# Fitting a nanobody to a helix-turn-helix protein

The surface this nanobody covers is a patch of helices and connecting loops on a helix-turn-helix protein from Ruminiclostridium cellobioparum. Charged side chains lie there alongside hydrophobic ones and exposed backbone groups. Every structure and every verdict on binding below comes from computation, not experiment.

Target sequence: MSTKNKLKANINGKQIKIRLIELGMSQVDLARATGASKHYINHIISGYRSGYKYREAIEKVLGIKSE

Starting nanobody: QVQLVESGGGLVQAGGSLRLSCAVSGRPFAAFTFGWFRQAPGKEREFVAGITNLEDRTYVADSAKGRFTISRDNAKNSVYLQMDSLKPEDTALYYCAARLEAAKTGYLPESEVEYWGQGTQVTVSS

In silico complex, binder last:
Amino acid sequence: MSTKNKLKANINGKQIKIRLIELGMSQVDLARATGASKHYINHIISGYRSGYKYREAIEKVLGIKSE
Amino acid sequence: QVQLVESGGGLVQAGGSLRLSCAVSGRPFAAFTFGWFRQAPGKEREFVAGITNLEDRTYVADSAKGRFTISRDNAKNSVYLQMDSLKPEDTALYYCAARLEAAKTGYLPESEVEYWGQGTQVTVSS
């Protein structure tokens, strides 16, 4: 991973979790809507992954902006 | 409770145009791949056009290619079907359809539809 990728805004797993509750969506629903695996979504929410691979899809589906 | 509500149907002369709308509520609009289907009297329901959720890729059935255009507006939570150069054979009940899935193409098989609208009637007179 290049240093430039590390400086990109990370998706806040807590923000995702809160947003899923607000929208009535499960982690499985988010996985389906973004094309990511449920496992990958869970790791983003727990902080194990930065989520940059699916960042645009997640932001679009959830209507959020990363910081 | 996902709800799809179609509007914009009506009576139009052959060669005319109509724009159908489908308003979506209950779940985030951006999560859905959408399609339009139609059912003419005495015929099976058939796919008309579809649009994906992430890249807005479209697919239009051969019977409507070049005449109908599907689009979506995430800010308005709406899907549209612009129907131009209408023919009497386009007379049908038109349904909005949705599936919560990241699709690669705009084709939406009827068996994969999760949510249906009530339908809006389009009647094209000669």
């Amino acid at each position: 991973m290049s240093t430039k990728n590390k400086l990109k805004a990370n998706i806040n797993g807590k923000q995702i979790k809160i947003r899923l509750i607000e929208l009535g969506m499960s982690q499985v629903d988010l996985a389906r809507a973004t094309g990511a695996s449920k496992h990958y979504i869970n790791h983003i929410i727990s902080g194990y992954r930065s989520g940059y691979k699916y960042r645009e899809a997640i932001e679009k589906v959830l209507g959020i902006k990363s910081e | 409770q996902v709800q799809l509500v179609e509007s914009g149907g009506g009576l139009v002369q052959a060669g005319g145009s109509l724009r159908l709308s489908c308003a979506v509520s209950g779940r985030p609009f951006a999560a859905f791949t959408f399609g339009w289907f139609r059912q003419a009297p005495g015929k099976e329901r058939e796919f008309v056009a579809g649009i994906t959720n992430l890249e807005d890729r479209t697919y239009v059935a051969d019977s409507a290619k070049g005449r109908f255009t599907i689009s979506r507006d995430n800010a308005k939570n709406s899907v549209y079907l612009q129907m131009d150069s209408l023919k009497p054979e386009d007379t049908a009940l038109y349904y909005c359809a949705a599936r919560l899935e990241a699709a690669k193409t705009g084709y939406l098989p009827e068996s994969e539809v999760e949510y249906w609208g009530q339908g809006t009637q389009v009647t094209v007179s000669s």

Numbering runs sequentially along each chain rather than following an antibody scheme, and substitutions always refer to the nanobody.

All three of its binding loops reach the target in the starting model. In CDR1, Arg27 pairs with target Asp29, and Pro28 rests against target Leu23 and Met25. CDR2 spans target Ala33, Thr34, Ala57 and Lys60, while CDR3 gathers around target Arg32. A script chooses the substitutions, and each candidate is built on and compared with the incumbent, the best design so far.

## 1. Glu101Gly/Ala102Tyr/Lys104Pro

Problem: What does Glu101Gly/Ala102Tyr/Lys104Pro do in CDR3?

Solution: The combination is predicted to be deleterious. Glycine gives up Glu101's salt bridge with target Arg32. Tyr102 keeps the backbone hydrogen bond to that arginine but lies against target Gly35 instead of Thr34, and the nanobody's Leu100 loses target Ala33. Position 104 has no lasting contact either way. The missing charge pair may matter, but its effect is not isolated.

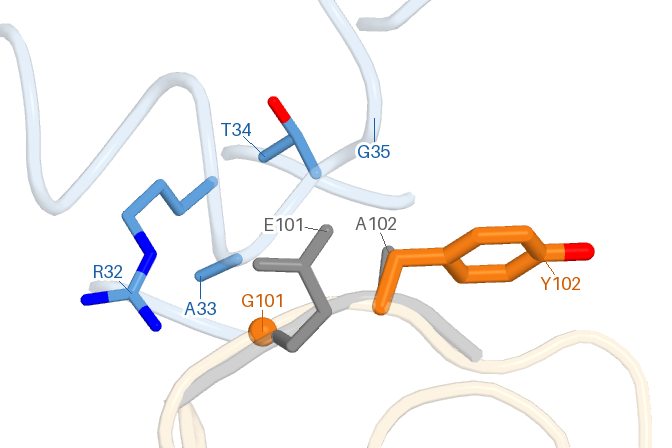
Ala102Tyr and Glu101Gly near target Arg32, Ala33, Thr34 and Gly35, with old side chains gray, new ones orange and target residues blue. Dashes in these pictures mark polar contacts in a single prediction; the text counts only contacts that most of the models share.

## 2. Asn53Thr

Problem: Can CDR2 exchange one polar residue for another with Asn53Thr?

Solution: This substitution is predicted to be strongly deleterious, and the model cannot place the nanobody reliably. Asn53 hydrogen-bonds to the backbone of target Ala33. Threonine is shorter and branches close to its own backbone, so it probably cannot reproduce the amide's reach and angle.

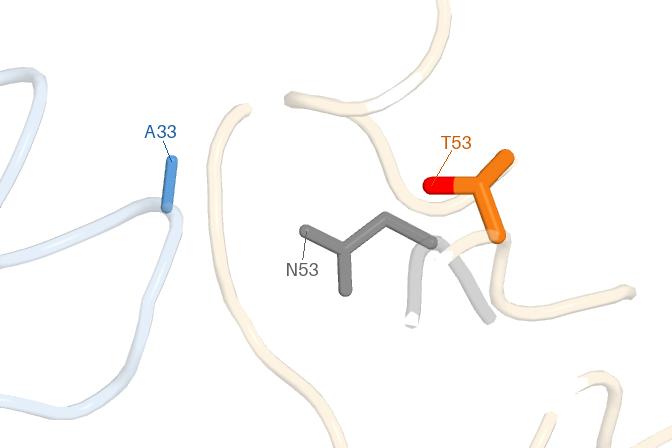
Asn53Thr beside target Ala33.

## 3. Asp56Arg/Leu100Asn/Glu101Trp

Problem: How does Asp56Arg/Leu100Asn/Glu101Trp, spanning CDR2 and CDR3, fare?

Solution: A strongly deleterious effect is predicted, with no dependable binding geometry. The candidate removes the acids that pair with target Lys60 and Arg32, putting a positive charge in Asp56's place. It also makes position 100 polar, where leucine lies across target Asp29, Arg32 and Ala33. Any of these could contribute.

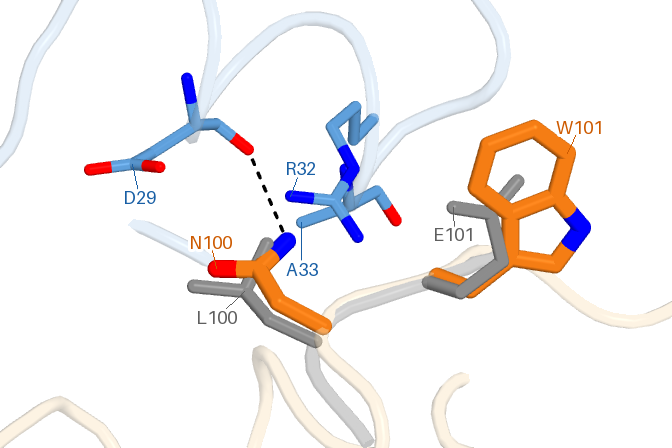
Leu100Asn and Glu101Trp with target Asp29, Arg32 and Ala33.

## 4. Leu54Arg/Arg99Ala/Glu101Val

Problem: What follows from Leu54Arg/Arg99Ala/Glu101Val in the same loops?

Solution: The set is predicted to be strongly deleterious, leaving the pose uncertain. Leu54 nestles against target Thr34 and Ala57, and arginine there would bring positive charge near target Lys60. Alanine at 99 removes a like charge near target Arg32, but valine at 101 removes that residue's salt bridge. These effects cannot be separated.

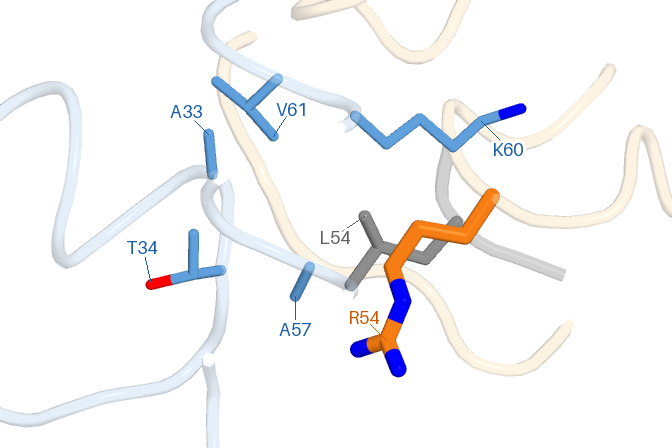
Leu54Arg among target Ala33, Thr34, Ala57, Lys60 and Val61.

## 5. Pro28Ala

Problem: What happens when Pro28Ala removes a proline ring from CDR1?

Solution: The change is predicted to be beneficial, and this candidate becomes the incumbent. Proline touches target Leu23 and Met25, whereas alanine keeps only Met25. However, the nanobody's Arg27 now meets target Leu23, and its Ala31 reaches target Met25. Releasing proline's backbone constraint plausibly lets more of the loop settle onto this hydrophobic patch.

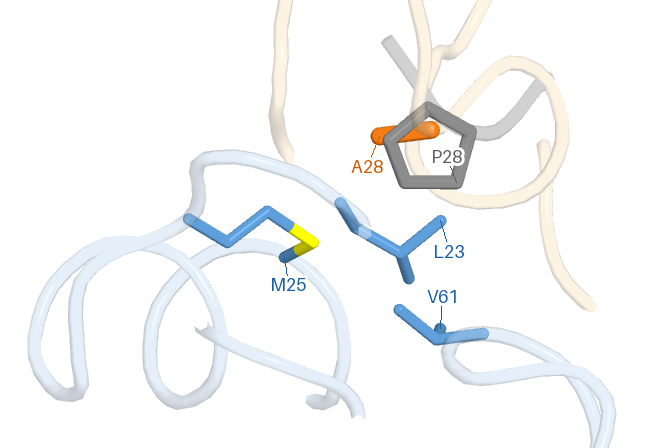
Pro28Ala beside target Leu23, Met25 and Val61.

## 6. Thr33Ser

Problem: Does trimming a methyl group from CDR1 with Thr33Ser matter?

Solution: The trim is predicted to be neutral, so the incumbent stays. Neither side chain maintains contact with the target, and serine preserves the hydroxyl group.

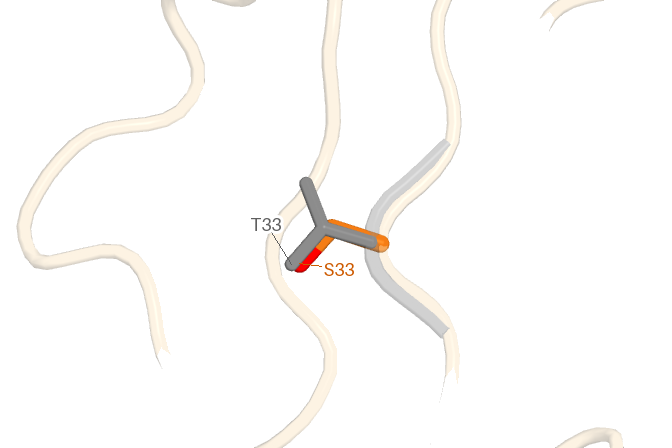
Thr33Ser, with no target residue near enough to draw.

## 7. Leu54Glu

Problem: How does CDR2 respond to the acid introduced by Leu54Glu?

Solution: Glutamate is predicted to be strongly deleterious, and no trustworthy pose emerges. Target Lys60 might seem an inviting partner, but Leu54 hydrogen-bonds to it through the backbone, while the leucine side chain covers target Thr34 and Ala57. That spot probably needs a close hydrophobic fit, and shielding a carboxylate from water is costly.

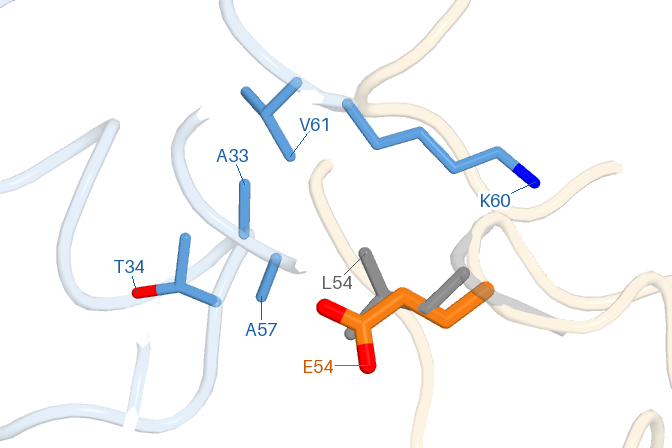
Leu54Glu, overlaid on the earlier design's pose, with target Ala33, Thr34, Ala57, Lys60 and Val61.

## 8. Val113Leu

Problem: What does the larger side chain of Val113Leu do in CDR3?

Solution: A neutral result is predicted, and the substitution is not kept. Neither valine nor leucine engages the target steadily. Elsewhere, Ala102 loses its touch on target Ala33 at no evident cost.

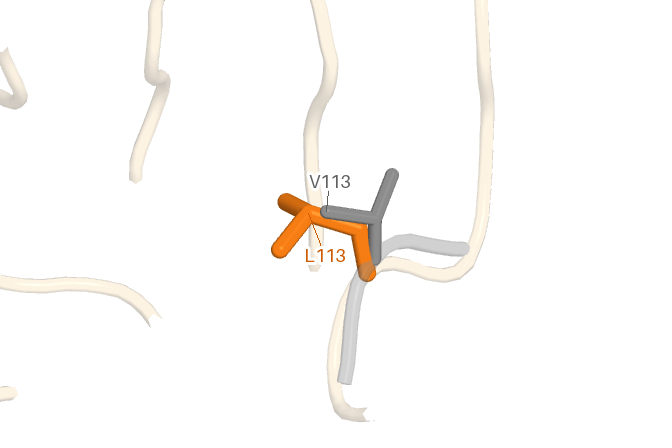
Val113Leu, with no target residue close enough to show.

## 9. Arg57Thr

Problem: Does removing a CDR2 charge with Arg57Thr change anything?

Solution: The swap is predicted to be neutral and leaves the incumbent in place. Although it directly follows the salt-bridging Asp56, position 57 has no persistent target partner with either side chain.

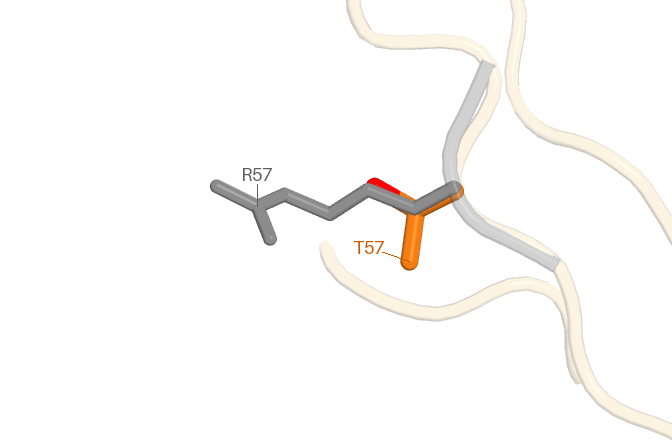
Arg57Thr, with no target residue within drawing range.

## 10. Leu54Tyr

Problem: How does an aromatic ring in CDR2 fare with Leu54Tyr?

Solution: Tyrosine is predicted to be strongly deleterious. It hydrogen-bonds to target Glu56 and leans against target Glu56, Ala57 and Lys60, but leucine's contact with target Thr34 and backbone bond to Lys60 are gone. Together with the glutamate result, this suggests a site suited to leucine's shape and hydrophobicity, where new contacts need not repay lost ones.

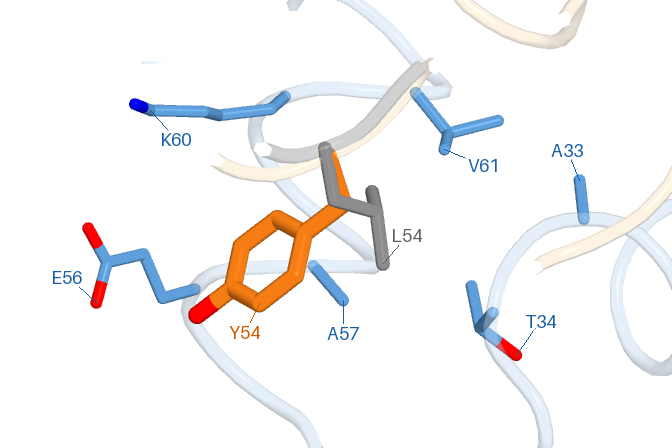
Leu54Tyr among target Ala33, Thr34, Glu56, Ala57, Lys60 and Val61.

## 11. Leu100Ile/Glu101Gly/Ala102Tyr

Problem: What comes of rewriting a stretch of CDR3 with Leu100Ile/Glu101Gly/Ala102Tyr?

Solution: The rewrite is predicted to be strongly deleterious. Backbone bonds to target Arg32 survive, but Glu101's salt bridge does not. Ile100 and Tyr102 both lose target Ala33, with tyrosine reaching target Gly35 instead, while Leu54 gains contact with target Lys60. Poorer coverage of Ala33 may contribute, though no single substitution can be blamed.

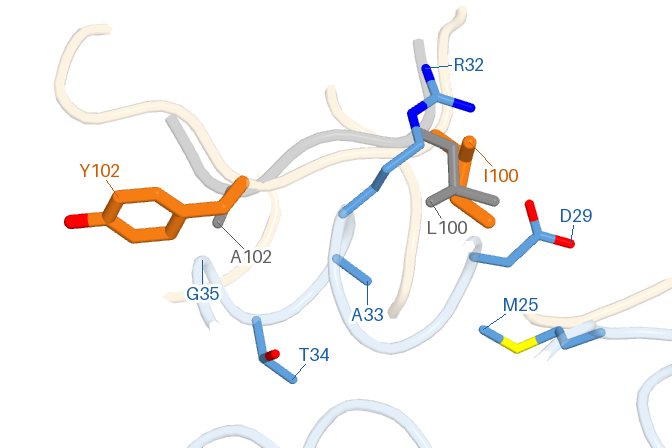
Ala102Tyr and Leu100Ile with target Met25, Asp29, Arg32, Ala33, Thr34 and Gly35.

## 12. Phe32Tyr

Problem: What is the effect of adding a hydroxyl to CDR1 with Phe32Tyr?

Solution: The effect is predicted to be neutral, and the incumbent is unchanged. The aromatic ring is preserved, and neither version has a stable contact with the target.

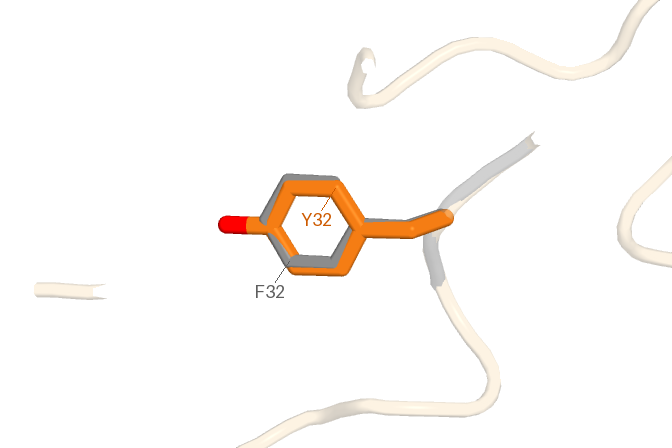
Phe32Tyr, with no target residue near enough to appear.

## 13. Ala103Arg

Problem: How does the long, charged side chain of Ala103Arg affect CDR3?

Solution: Arginine is predicted to be beneficial and joins Ala28 in the new incumbent. The contacts do not explain why. Position 103 has no regular target partner before or after, while Glu101 loses its salt bridge with target Arg32 and Ala102 loses target Ala33. That salt bridge is apparently not indispensable.

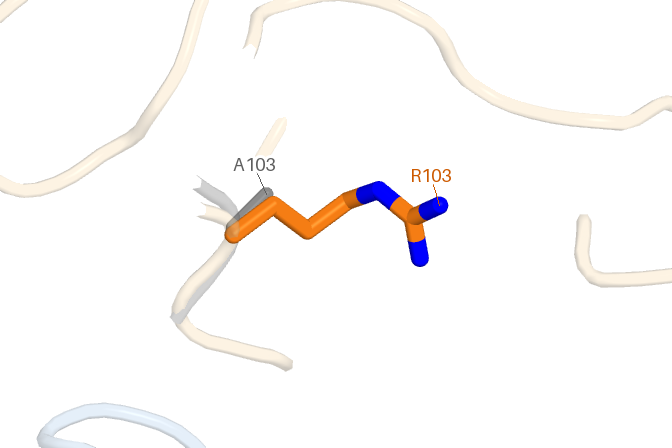
Ala103Arg, with no target residue close enough to draw.

## 14. Ala31His/Leu54Met/Leu100Gly

Problem: What happens when Ala31His/Leu54Met/Leu100Gly alters every CDR at once?

Solution: The outcome is predicted to be strongly deleterious, with the nanobody's placement unresolved. Histidine adds bulk where Ala31 meets target Met25. Methionine replaces the branched leucine at target Thr34 and Ala57, and glycine strips away the side chain covering target Asp29, Arg32 and Ala33. Each could disturb the fit.

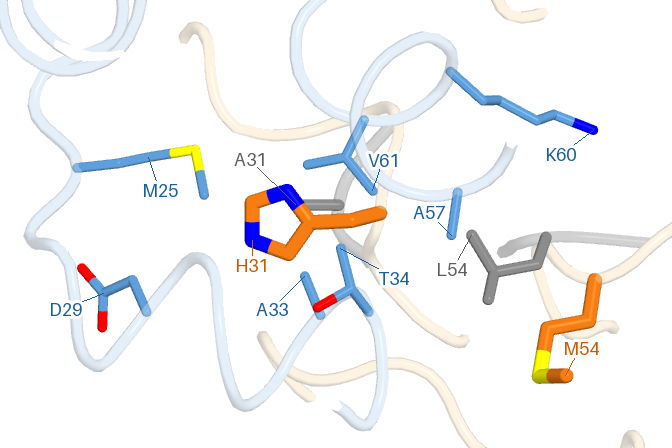
Leu54Met and Ala31His, overlaid on the earlier design's pose, with target Met25, Asp29, Ala33, Thr34, Ala57, Lys60 and Val61.

## 15. Ala28Tyr/Leu100Tyr/Glu101Trp

Problem: How do the aromatics of Ala28Tyr/Leu100Tyr/Glu101Trp fare in CDR1 and CDR3?

Solution: Together they are predicted to be strongly deleterious, and the model finds no convincing arrangement. Ala28 sits against target Met25 and Leu100 against the helix bearing target Arg32, which Glu101 only grazes in this incumbent. Crowding by the larger rings is a reasonable guess, though which ring matters is unknown.

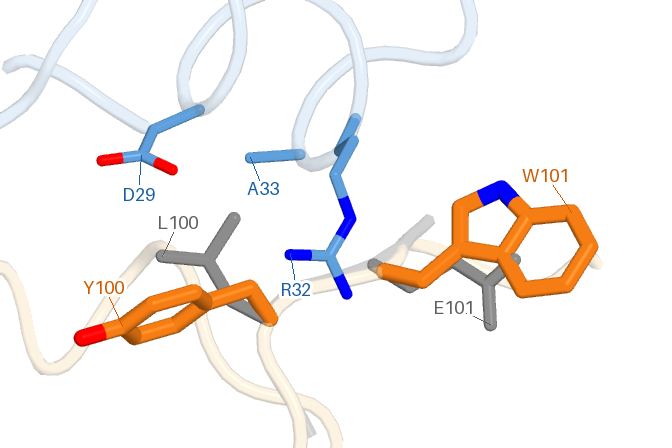
Leu100Tyr and Glu101Trp, overlaid on the earlier design's pose, with target Asp29, Arg32 and Ala33.

## 16. Arg99Leu

Problem: What does removing a CDR3 charge with Arg99Leu do?

Solution: On its own it is predicted to be neutral, and it is not adopted. Arg99 lies near the like charge of target Arg32, which leucine merely brushes. Relieving that possible repulsion is apparently not enough to register.

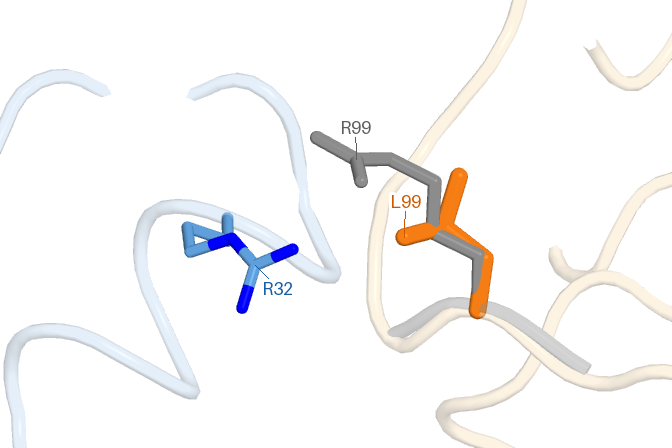
Arg99Leu beside target Arg32.

## 17. Phe32Tyr/Arg99Leu/Val113Leu

Problem: What results from combining earlier substitutions as Phe32Tyr/Arg99Leu/Val113Leu?

Solution: The trio is predicted to be beneficial, and all three enter the incumbent. Tyr32 and Leu113 still have no steady hold on the target, and Leu99 only skims target Arg32, but Glu101 regains its salt bridge with that arginine. Small shifts in the loops may add up. Each substitution was neutral when tried alone, so the credit belongs to the combination.

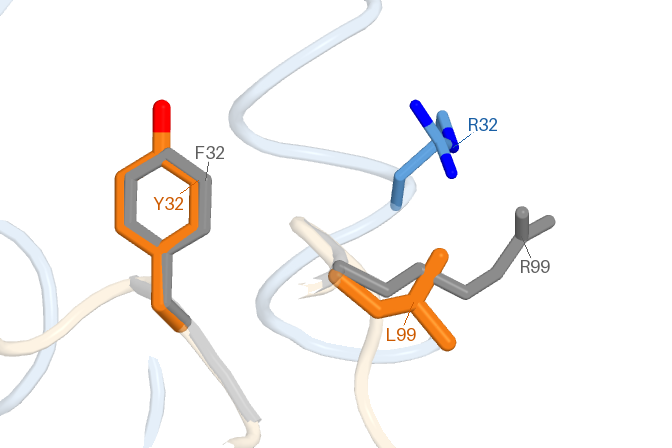
Arg99Leu and Phe32Tyr with target Arg32.

## 18. Ala102Val

Problem: How does CDR3 take the extra bulk of Ala102Val?

Solution: Valine is predicted to be deleterious and is not retained. It keeps the backbone bond to target Arg32 and the contact with target Thr34, and adds target Ala33. In CDR2, however, Leu54 trades target Thr34 for Lys60, and Asp56 loses its salt bridge with that lysine. A bigger residue at 102 may nudge the neighboring loop out of position.

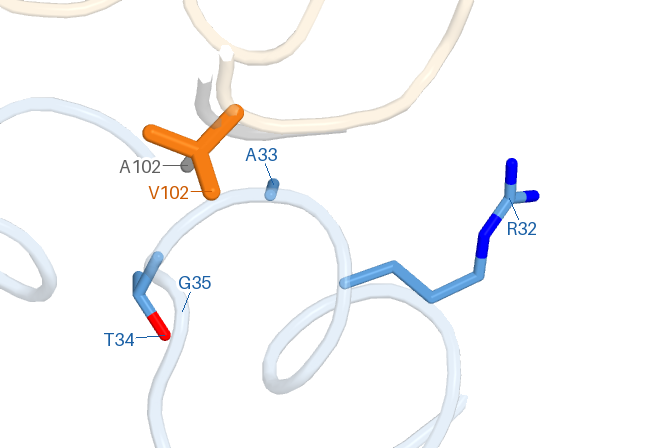
Ala102Val beside target Arg32, Ala33, Thr34 and Gly35.

## 19. Arg27Tyr/Ala30Glu/Leu99Asp

Problem: What does Arg27Tyr/Ala30Glu/Leu99Asp do across CDR1 and CDR3?

Solution: This candidate is predicted to be strongly deleterious and yields no credible pose. In the incumbent, Arg27 hydrogen-bonds to the backbone of target Glu22 and lies along Leu23, while Ala30 touches target Val61. Tyrosine may not reproduce that bond, and glutamate brings charge to a hydrophobic contact. Any attraction between Asp99 and target Arg32 fails to rescue the set.

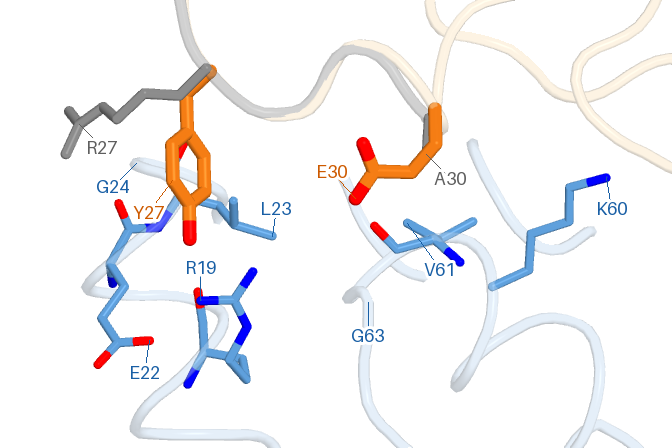
Arg27Tyr and Ala30Glu, overlaid on the earlier design's pose, with target Arg19, Glu22, Leu23, Gly24, Lys60, Val61 and Gly63.

## What this target wants from a binder

The best design is candidate 17, carrying Pro28Ala/Phe32Tyr/Arg99Leu/Ala103Arg/Val113Leu. It is predicted to bind far better than the starting nanobody, and its interface is modelled with confidence.

Final nanobody: QVQLVESGGGLVQAGGSLRLSCAVSGRAFAAYTFGWFRQAPGKEREFVAGITNLEDRTYVADSAKGRFTISRDNAKNSVYLQMDSLKPEDTALYYCAALLEARKTGYLPESELEYWGQGTQVTVSS

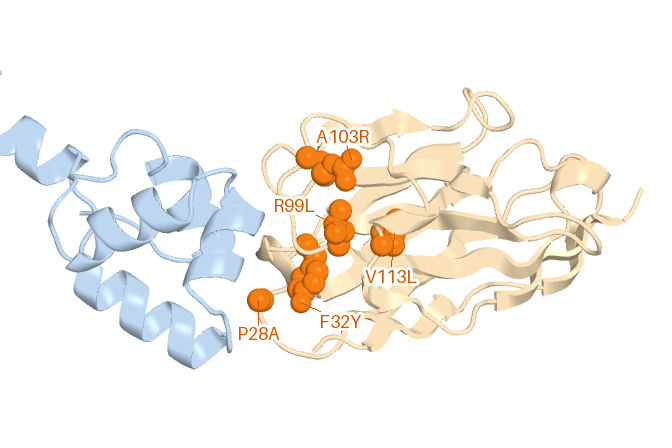
The whole final complex, with the target pale blue, the nanobody pale orange and side chains that differ from the start as orange spheres.

In CDR1, the predictions favor small side chains against the hydrophobic patch: Ala28 and Ala31 on target Met25, and Ala30 on target Val61. Arg27 adds its bond to the backbone of target Glu22. Of these positions, only 28 is tested alone.

In CDR2, they favor Asn53's amide for the backbone of target Ala33, Leu54's compact hydrophobic shape at target Thr34 and Ala57, and the acid of Asp56 opposite target Lys60.

In CDR3, they favor Leu100 across target Asp29 and Ala33 and a small Ala102 at target Thr34, both bonding to target Arg32 through their backbones. Glu101 and Glu114 supply salt bridges to that arginine. Arg103 and the combination of Tyr32, Leu99 and Leu113 are also favored, despite having little or no direct contact.

The clearest things to avoid, according to the predictions, are threonine at 53, an acid or aromatic ring at 54, and extra bulk at 102. Replacing Leu100 or Glu101 also looks risky, although that evidence comes only from combined substitutions.